# Mutating a nanobody against a Fis family transcriptional regulator

The nanobody covered a largely helical surface of a Fis family transcriptional regulator from Pseudomonadota. One helix presented exposed leucines between an arginine and a glutamate, and a neighbouring helical segment added further charged side chains. All structures and binding effects described here came from computation rather than experiment.

Target sequence: MTNQMSRKSSSRSRPPLGKSMLLPLPLARIRSLSLEHHLALETITSGHGNVDLLVCLLKAVYTAWYLREEMPAGACSRLFQHAEAALERCIARAERGEAWEMLDADKSAIEKVLLLHDKQLATVPAHRFLMALDSLNHFAVGGLKSPIPPLTCSDQH

Starting nanobody: QVQLQESGGGLVQAGGSLRLSCVASGRLSSKDILVWFRQAPGKERKFVAAILDEATKYAESVKGRFTISRDNAKNTVHLQMNSLKPEDTAVYYCHSRELLTGEKYWGKGTQVTVSS

Predicted structure:
């Protein structure tokens, strides 16, 4: 019987959602995120990239992956798998000290996910977006592998 | 097809100001990303400022001195450059990408020279 310290002390538990968390992020924040993501791609493909920009894009792709169920039908795993592979090819070239150029197909694959993510940011409630970020953080701490499943050969049947 | 043309460059003394303009021959949209890059003699092209919709971003070396803005009615993007330094000397390039199609466009550049 303890405890009467009690419930007031336990008020540090998670608060209920405020009404703002049921709406998308503020418009200014959404615009800033979109600019950050698209600018990272433009900077890399214009020959002036760095690893932080690649990490920025990879985080955007993984966040979009965690939000994929919030979208209308049509967002399949292959979209995300192609964008991740494109970024990993670019990371591998950067680690070897090679040019920052990116194949047109690789750039297009990343762009498609960034455009999908712009739609997610405009429609997904803020608490779901924050949950996606939490999921990304827990995955990064807990594992070496991508959160996106490897490309299966579909059933080849 | 969109074509971009920069103007407003020239010679200016350190501490001075210049206003660059980038005029598009086709319609610009708030959904197009517009970027100013610059290239100093013998150096690689570097990011300066970008605008997408109402969001803006600046390189650290120009924050507080440069301001990017867009006038969609005139299909024009501006770069206001204040407190210019000799290190700002470069050819300034306007670049855009239409997000829906992925089409990219570059202007031919305008020279900015900051003396003394």
């Amino acid at each position: 019987m303890t405890n009467q310290m009690s419930r007031k002390s336990s008020s540090r538990s998670r608060p209920p959602l405020g009404k703002s968390m049921l709406l998308p992020l503020p418009l200014a924040r959404i615009r800033s995120l979109s600019l950050e993501h698209h600018l990272a791609l433009e900077t890399i493909t214009s020959g002036h990239g760095n690893v932080d920009l690649l990490v920025c894009l990879l985080k955007a792709v993984y966040t979009a992956w965690y939000l994929r169920e919030e979208m209308p039908a049509g967002a399949c795993s292959r979209l995300f798998q192609h964008a991740e592979a494109a970024l990993e090819r670019c990371i591998a070239r950067a680690e070897r000290g090679e040019a920052w150029e990116m194949l047109d197909a690789d750039k297009s694959a990343i762009e498609k996910v960034l455009l999908l993510h712009d739609k997610q940011l405009a429609t997904v409630p803020a608490h779901r977006f924050l949950m996606a970020l939490d999921s990304l953080n827990h995955f990064a701490v807990g594992g070496l592998k991508s959160p996106i499943p490897p490309l299966t050969c579909s059933d080849q049947h | 097809q969109v074509q971009l043309q920069e103007s407003g460059g020239g010679l200016v003394q350190a501490g001075g100001s210049l206003r660059l303009s980038c005029v598009a021959s086709g319609r610009l949209s708030s959904k197009d990303i517009l970027v100013w890059f610059r290239q100093a003699p013998g150096k690689e092209r570097k990011f300066v400022a970008a605008i997408l919709d109402e969001a803006t971003k600046y390189a650290e070396s120009v924050k507080g001195r440069f301001t990017i803005s867009r006038d969609n009615a005139k299909n024009t993007v501006h770069l206001q450059m204040n407190s210019l330094k000799p290190e700002d000397t470069a050819v300034y390039y306007c670049h855009s990408r239409e997000l829906l199609t992925g089409e990219k466009y570059w202007g031919k550049g305008t020279q900015v020279t900051v003396s003394s």

Residues were numbered sequentially along each chain, without an antibody numbering scheme. Binder I33, V35, F47 and A50 gathered around target L39, while CDR2 lay over target R31 and L35. In CDR3, binder H95 and R97 engaged target E42. Each trial was built on and compared with the reference, the best design up to that point.

## Trial 1: L52N/E54D

L52N/E54D had a large negative predicted effect, and the starting design remained the reference. In CDR2, L52 had rested against target S34 and L35, and E54 had formed a salt bridge with target R31. The variant could not be placed reliably. Asparagine is a poor partner for leucine, and aspartate has less reach than glutamate, so either mutation could have contributed.

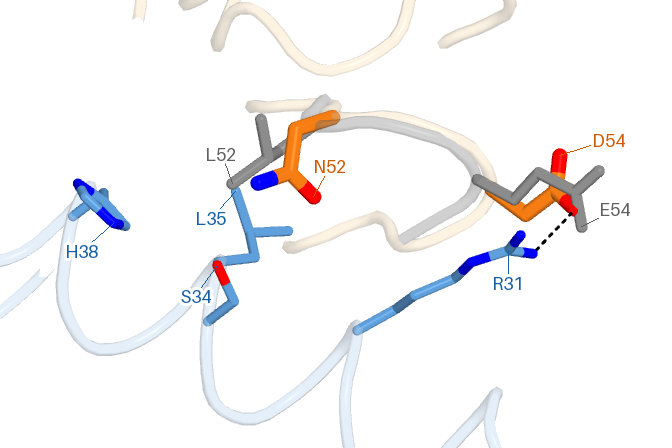
L52N/E54D near target R31, S34, L35 and H38, with old side chains gray, new ones orange and target residues blue. Here and below, any dashes link polar atoms that lie close in one sampled model; only those that persist from model to model count as bonds in the text.

## Trial 2: L99Y/K104Y

L99Y/K104Y made the modelled interaction much stronger and became the reference. In CDR3, L99 had contacted target H38, whereas Y99 lay against target L115. Binder K104 had sat near another positive charge, target K107, while Y104 only grazed that lysine and the target's D104. New nonpolar packing and relief of repulsion were both plausible causes.

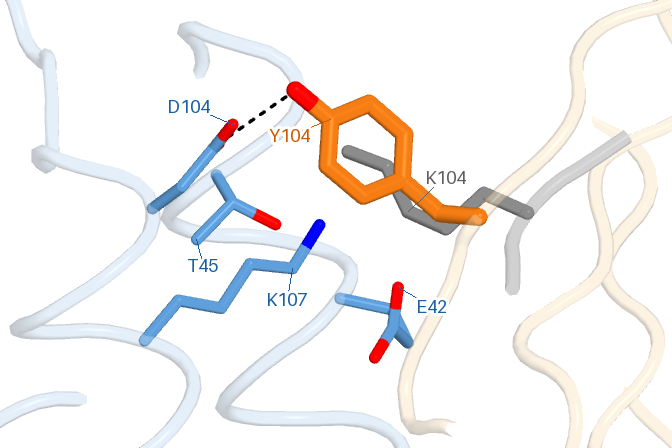
Binder K104Y with target E42, T45, D104 and K107.

## Trial 3: K57Q/Y104D

K57Q/Y104D was expected to enhance affinity, and both mutations were carried forward. In CDR2, Q57 touched target L35 and L39, where the reference's lysine had touched only L39. Binder D104 formed a salt bridge with target K107, although it also approached the negative target E42. The gain may have come from this charge pair, from a neutral side chain over the leucines, or from both.

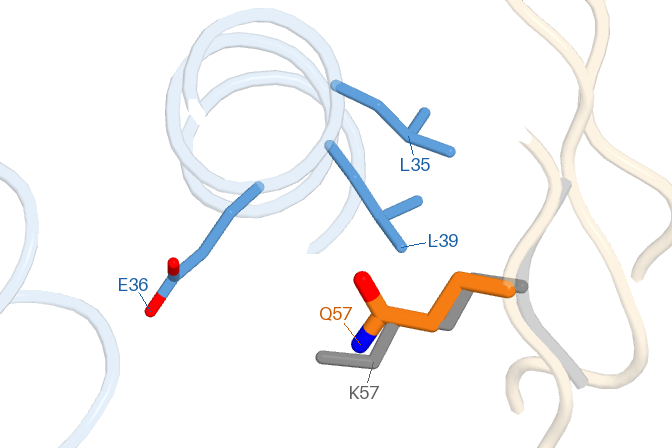
K57Q beside target L35, E36 and L39.

## Trial 4: Y99T/L100P

With Y99T/L100P, the modelled interaction became much weaker, so the pair was dropped. Binder T99 still touched target L115, and neither residue at binder position 100 made a lasting contact. Framework F37 lost its contact with target T43. These small differences did not explain the loss, though proline may have restricted the CDR3 backbone.

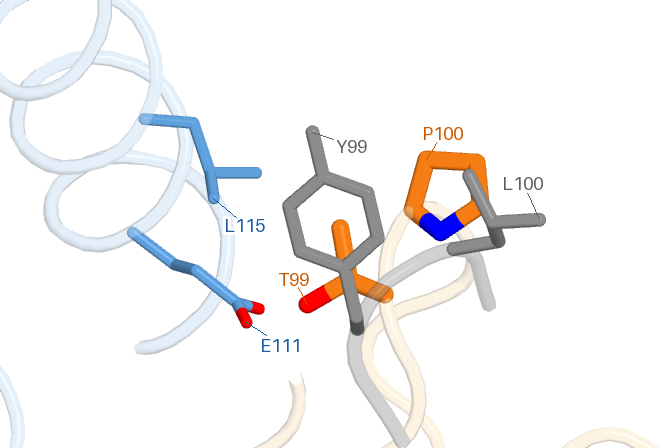
Y99T/L100P with target E111 and L115.

## Trial 5: I33Q/R97F

The predicted effect of I33Q/R97F was strongly negative, and the reference stood. I33 in CDR1 had nestled among target L35, H38, L39 and E42, while binder R97 had made salt bridges with target E42 and E111. No dependable pose emerged. Putting an amide against the leucines and removing the glutamates' positive partner probably suited neither patch.

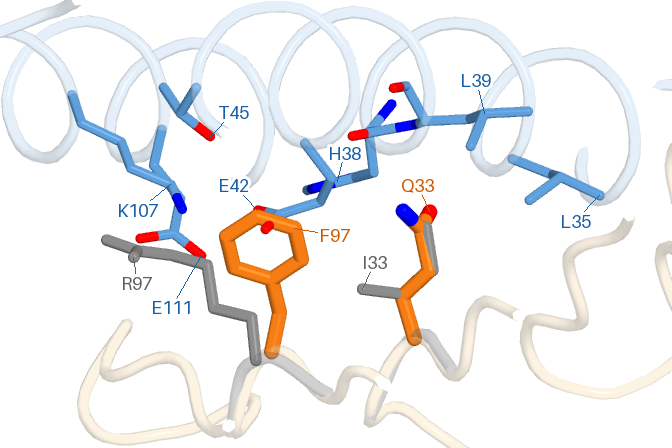
I33Q/R97F laid onto the reference pose, with target residues including L35, L39, E42 and E111.

## Trial 6: I33V/R97K

I33V/R97K was expected to reduce affinity sharply and was discarded. Although hydrophobicity and charge were conserved, the binding geometry became uncertain. Valine has one carbon fewer to offer the target leucines, and lysine lacks arginine's broad hydrogen-bonding group. Size or shape therefore seemed to matter at one or both positions.

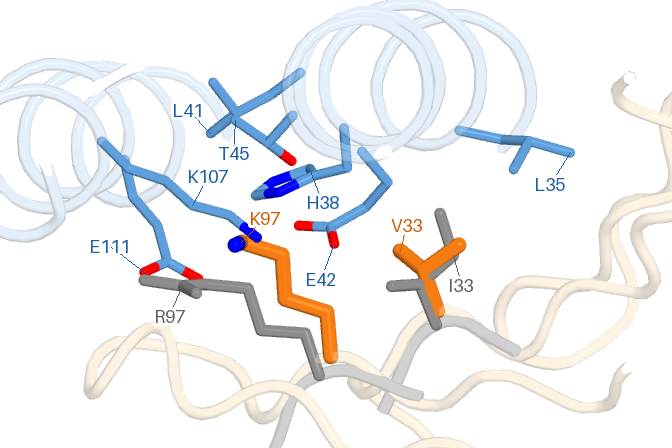
I33V/R97K superimposed on the reference pose, near target L35, H38, E42 and E111.

## Trial 7: L52N/D104E

L52N/D104E greatly weakened the modelled interaction and was not kept. Binder L52 had covered target S34, L35 and H38, and binder D104 had paired with target K107. The new contacts could not be assigned with confidence. Since glutamate preserved the charge and L52N had also appeared in trial 1, suspicion fell on the loss of leucine, though it was not tested alone.

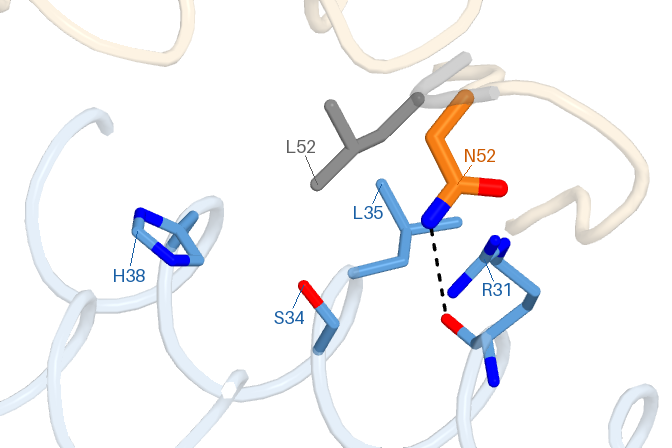
L52N with target R31, S34, L35 and H38.

## Trial 8: R97Y/D104R

R97Y/D104R had a strongly negative predicted effect, leaving the reference unchanged. Binder Y97 hydrogen-bonded to target E111 but could not reproduce arginine's salt bridges. Binder R104 paired with target E42 while lying near the positive target K107. Elsewhere, binder I33 lost target L39 and E42, and framework R45 gained a backbone hydrogen bond to target H48. This suggested a shift that traded central packing for peripheral contacts.

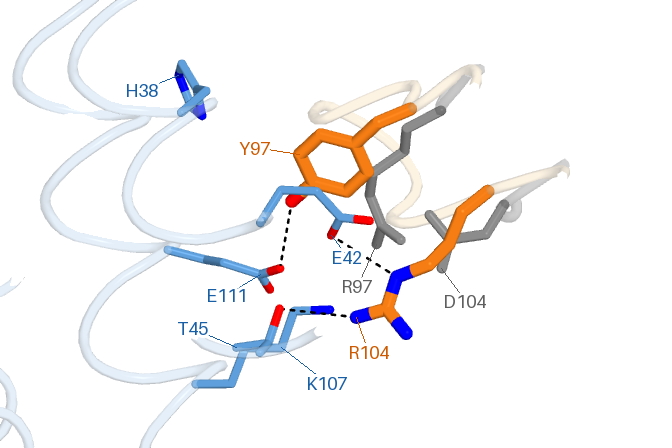
R97Y/D104R with the old binder laid onto the new pose, near target H38, E42, K107 and E111.

## Trial 9: Y99T/D104R

The predicted effect of Y99T/D104R was positive, and this variant became the reference. Binder T99 kept the contact with target L115. Binder position 104 exchanged its salt bridge with target K107 for bridges to target E42 and E111, apparently outweighing repulsion from the lysine. Binder R97 gave up its bridge to target E111, moved clear of K107 and hydrogen-bonded to target H38.

Both mutations had appeared in unfavorable pairs, which pointed toward their earlier partners, L100P and R97Y, as the likelier liabilities.

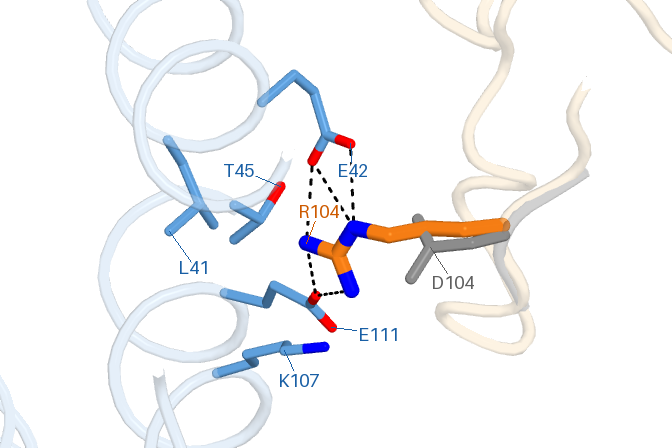
Binder D104R among target L41, E42, T45, K107 and E111.

## Trial 10: I51L/R104N

I51L/R104N weakened the modelled interaction and was set aside. Binder position 51 in CDR2 only brushed target L35 with either side chain. Binder N104 hydrogen-bonded to target K107 but lacked the bridges to both glutamates. That loss was the likelier cause, even though binder R97 renewed its pairing with target E111.

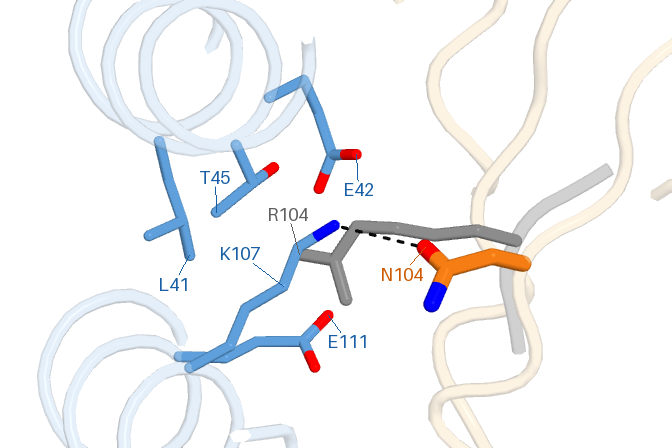
R104N among target L41, E42, T45, K107 and E111.

## Trial 11: L52V/T99S

L52V/T99S was expected to reduce affinity, so the reference was retained. Binder V52 reached target L35 but no longer S34 or H38, and binder S99 lost steady contact with target L115. Each mutation removed a carbon, and the thinner packing offered a reasonable explanation.

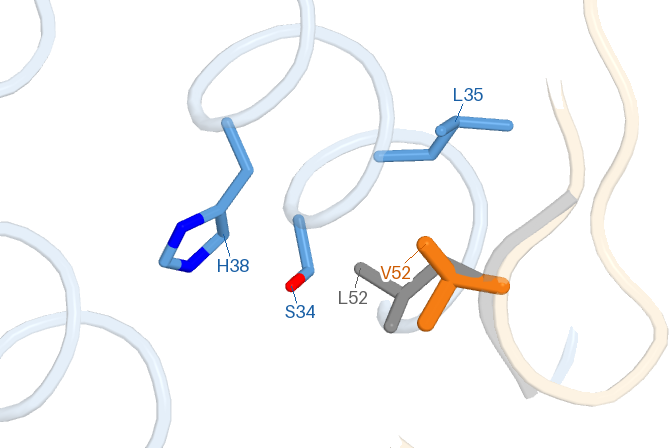
L52V beside target S34, L35 and H38.

## Trial 12: V35E/G102W

V35E/G102W produced a large negative predicted effect and was rejected. V35 in CDR1 had touched target L39, and G102 in CDR3 had skimmed target E111. Without a trustworthy pose, the cause remained open: glutamate may have buried a charge against leucine, or tryptophan may have crowded the loop.

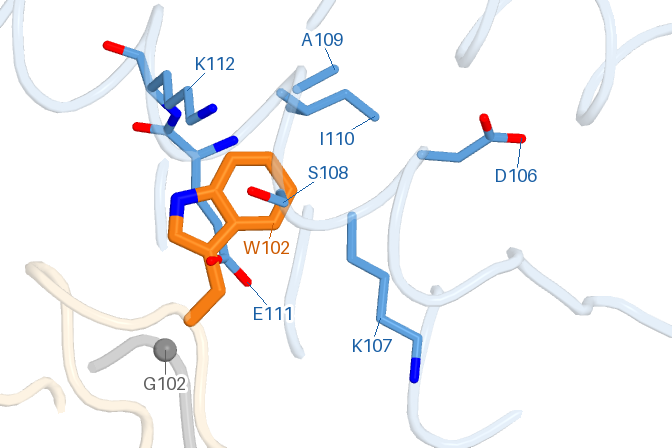
G102W laid onto the reference pose, alongside target D106 through K112.

## Trial 13: L52Y/H95N

The modelled interaction was far weaker with L52Y/H95N, and neither mutation was adopted. Binder L52 had fitted against target S34, L35 and H38, while binder H95 had hydrogen-bonded to target E42. The variant found no convincing placement. Tyrosine may have been too bulky for the first site, or asparagine too short for the second.

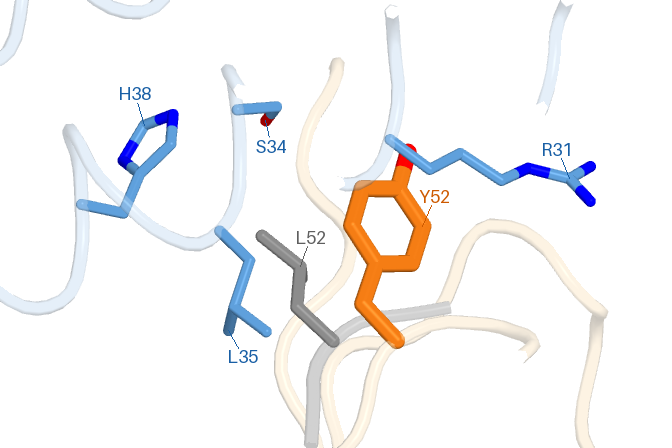
L52Y near target R31, S34, L35 and H38.

## Trial 14: E54Y/A55L

E54Y/A55L had a negative predicted effect and was not carried forward. Both CDR2 positions still contacted target R31, but L55 lacked alanine's contact with target L35. Binder I33, L52 and D53 also lost packing against target E42, H38 and R31, respectively. The larger side chains may have nudged their neighbours away from the helix.

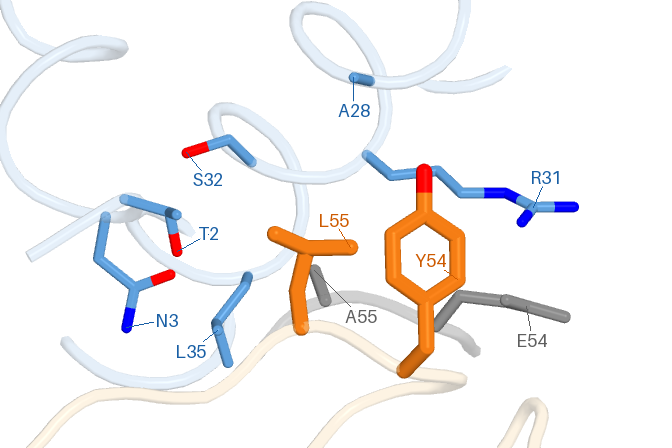
E54Y/A55L with target residues including A28, R31, S32 and L35.

## Trial 15: R97Y/G102S

R97Y/G102S was expected to reduce affinity, and the reference stayed in place. Binder Y97 and S102 both hydrogen-bonded to target E111, but the salt bridge from position 97 to target E42 disappeared. As in trial 8, binder I33 lost target L39 and E42 while framework R45 reached target H48. The added hydrogen bonds apparently did not make up for the disturbed center.

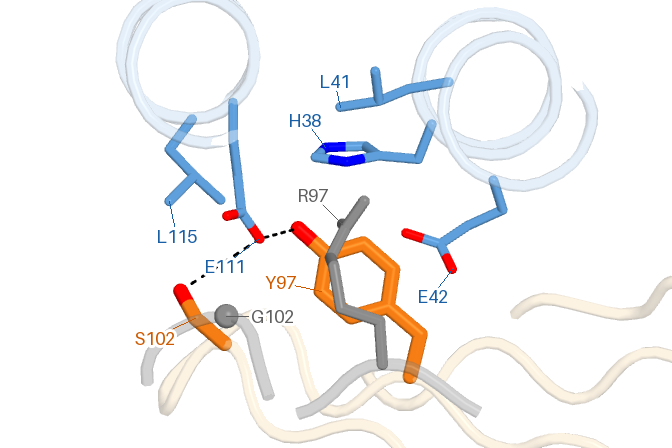
R97Y/G102S with target H38, L41, E42, E111 and L115.

## The resulting design: K57Q/L99T/K104R

The best design came from trial 9. It differed from the start by K57Q/L99T/K104R, and its modelled interaction was much stronger, with a confidently predicted interface.

Final nanobody: QVQLQESGGGLVQAGGSLRLSCVASGRLSSKDILVWFRQAPGKERKFVAAILDEATQYAESVKGRFTISRDNAKNTVHLQMNSLKPEDTAVYYCHSRETLTGERYWGKGTQVTVSS

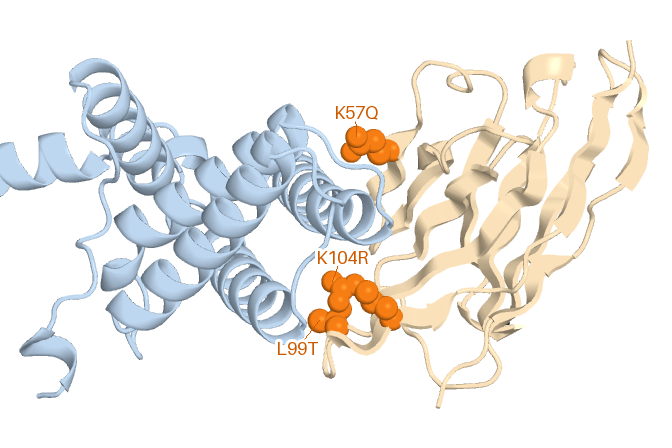
The final complex, with the target pale blue, the binder pale orange and the K57Q/L99T/K104R side chains as orange spheres.

## What the predictions favored

Because mutations came in pairs, preferences at single positions remained inferences. Over target L35 and L39, the predictions favored closely fitted nonpolar side chains, notably binder I33, V35 and L52, accompanied by a small A55 and a neutral Q57. Around target E42 and E111, they favored hydrogen-bond donors and long positive side chains: binder H95, R97 and R104. At binder position 99, threonine was enough to reach target L115.

The predictions disfavored variants that made the nonpolar cluster polar, resized binder L52, replaced R97, enlarged positions 54 and 55, or put proline at 100 or tryptophan at 102. They favored a binder that paired with the target's glutamates while keeping its packing on the target's leucines intact.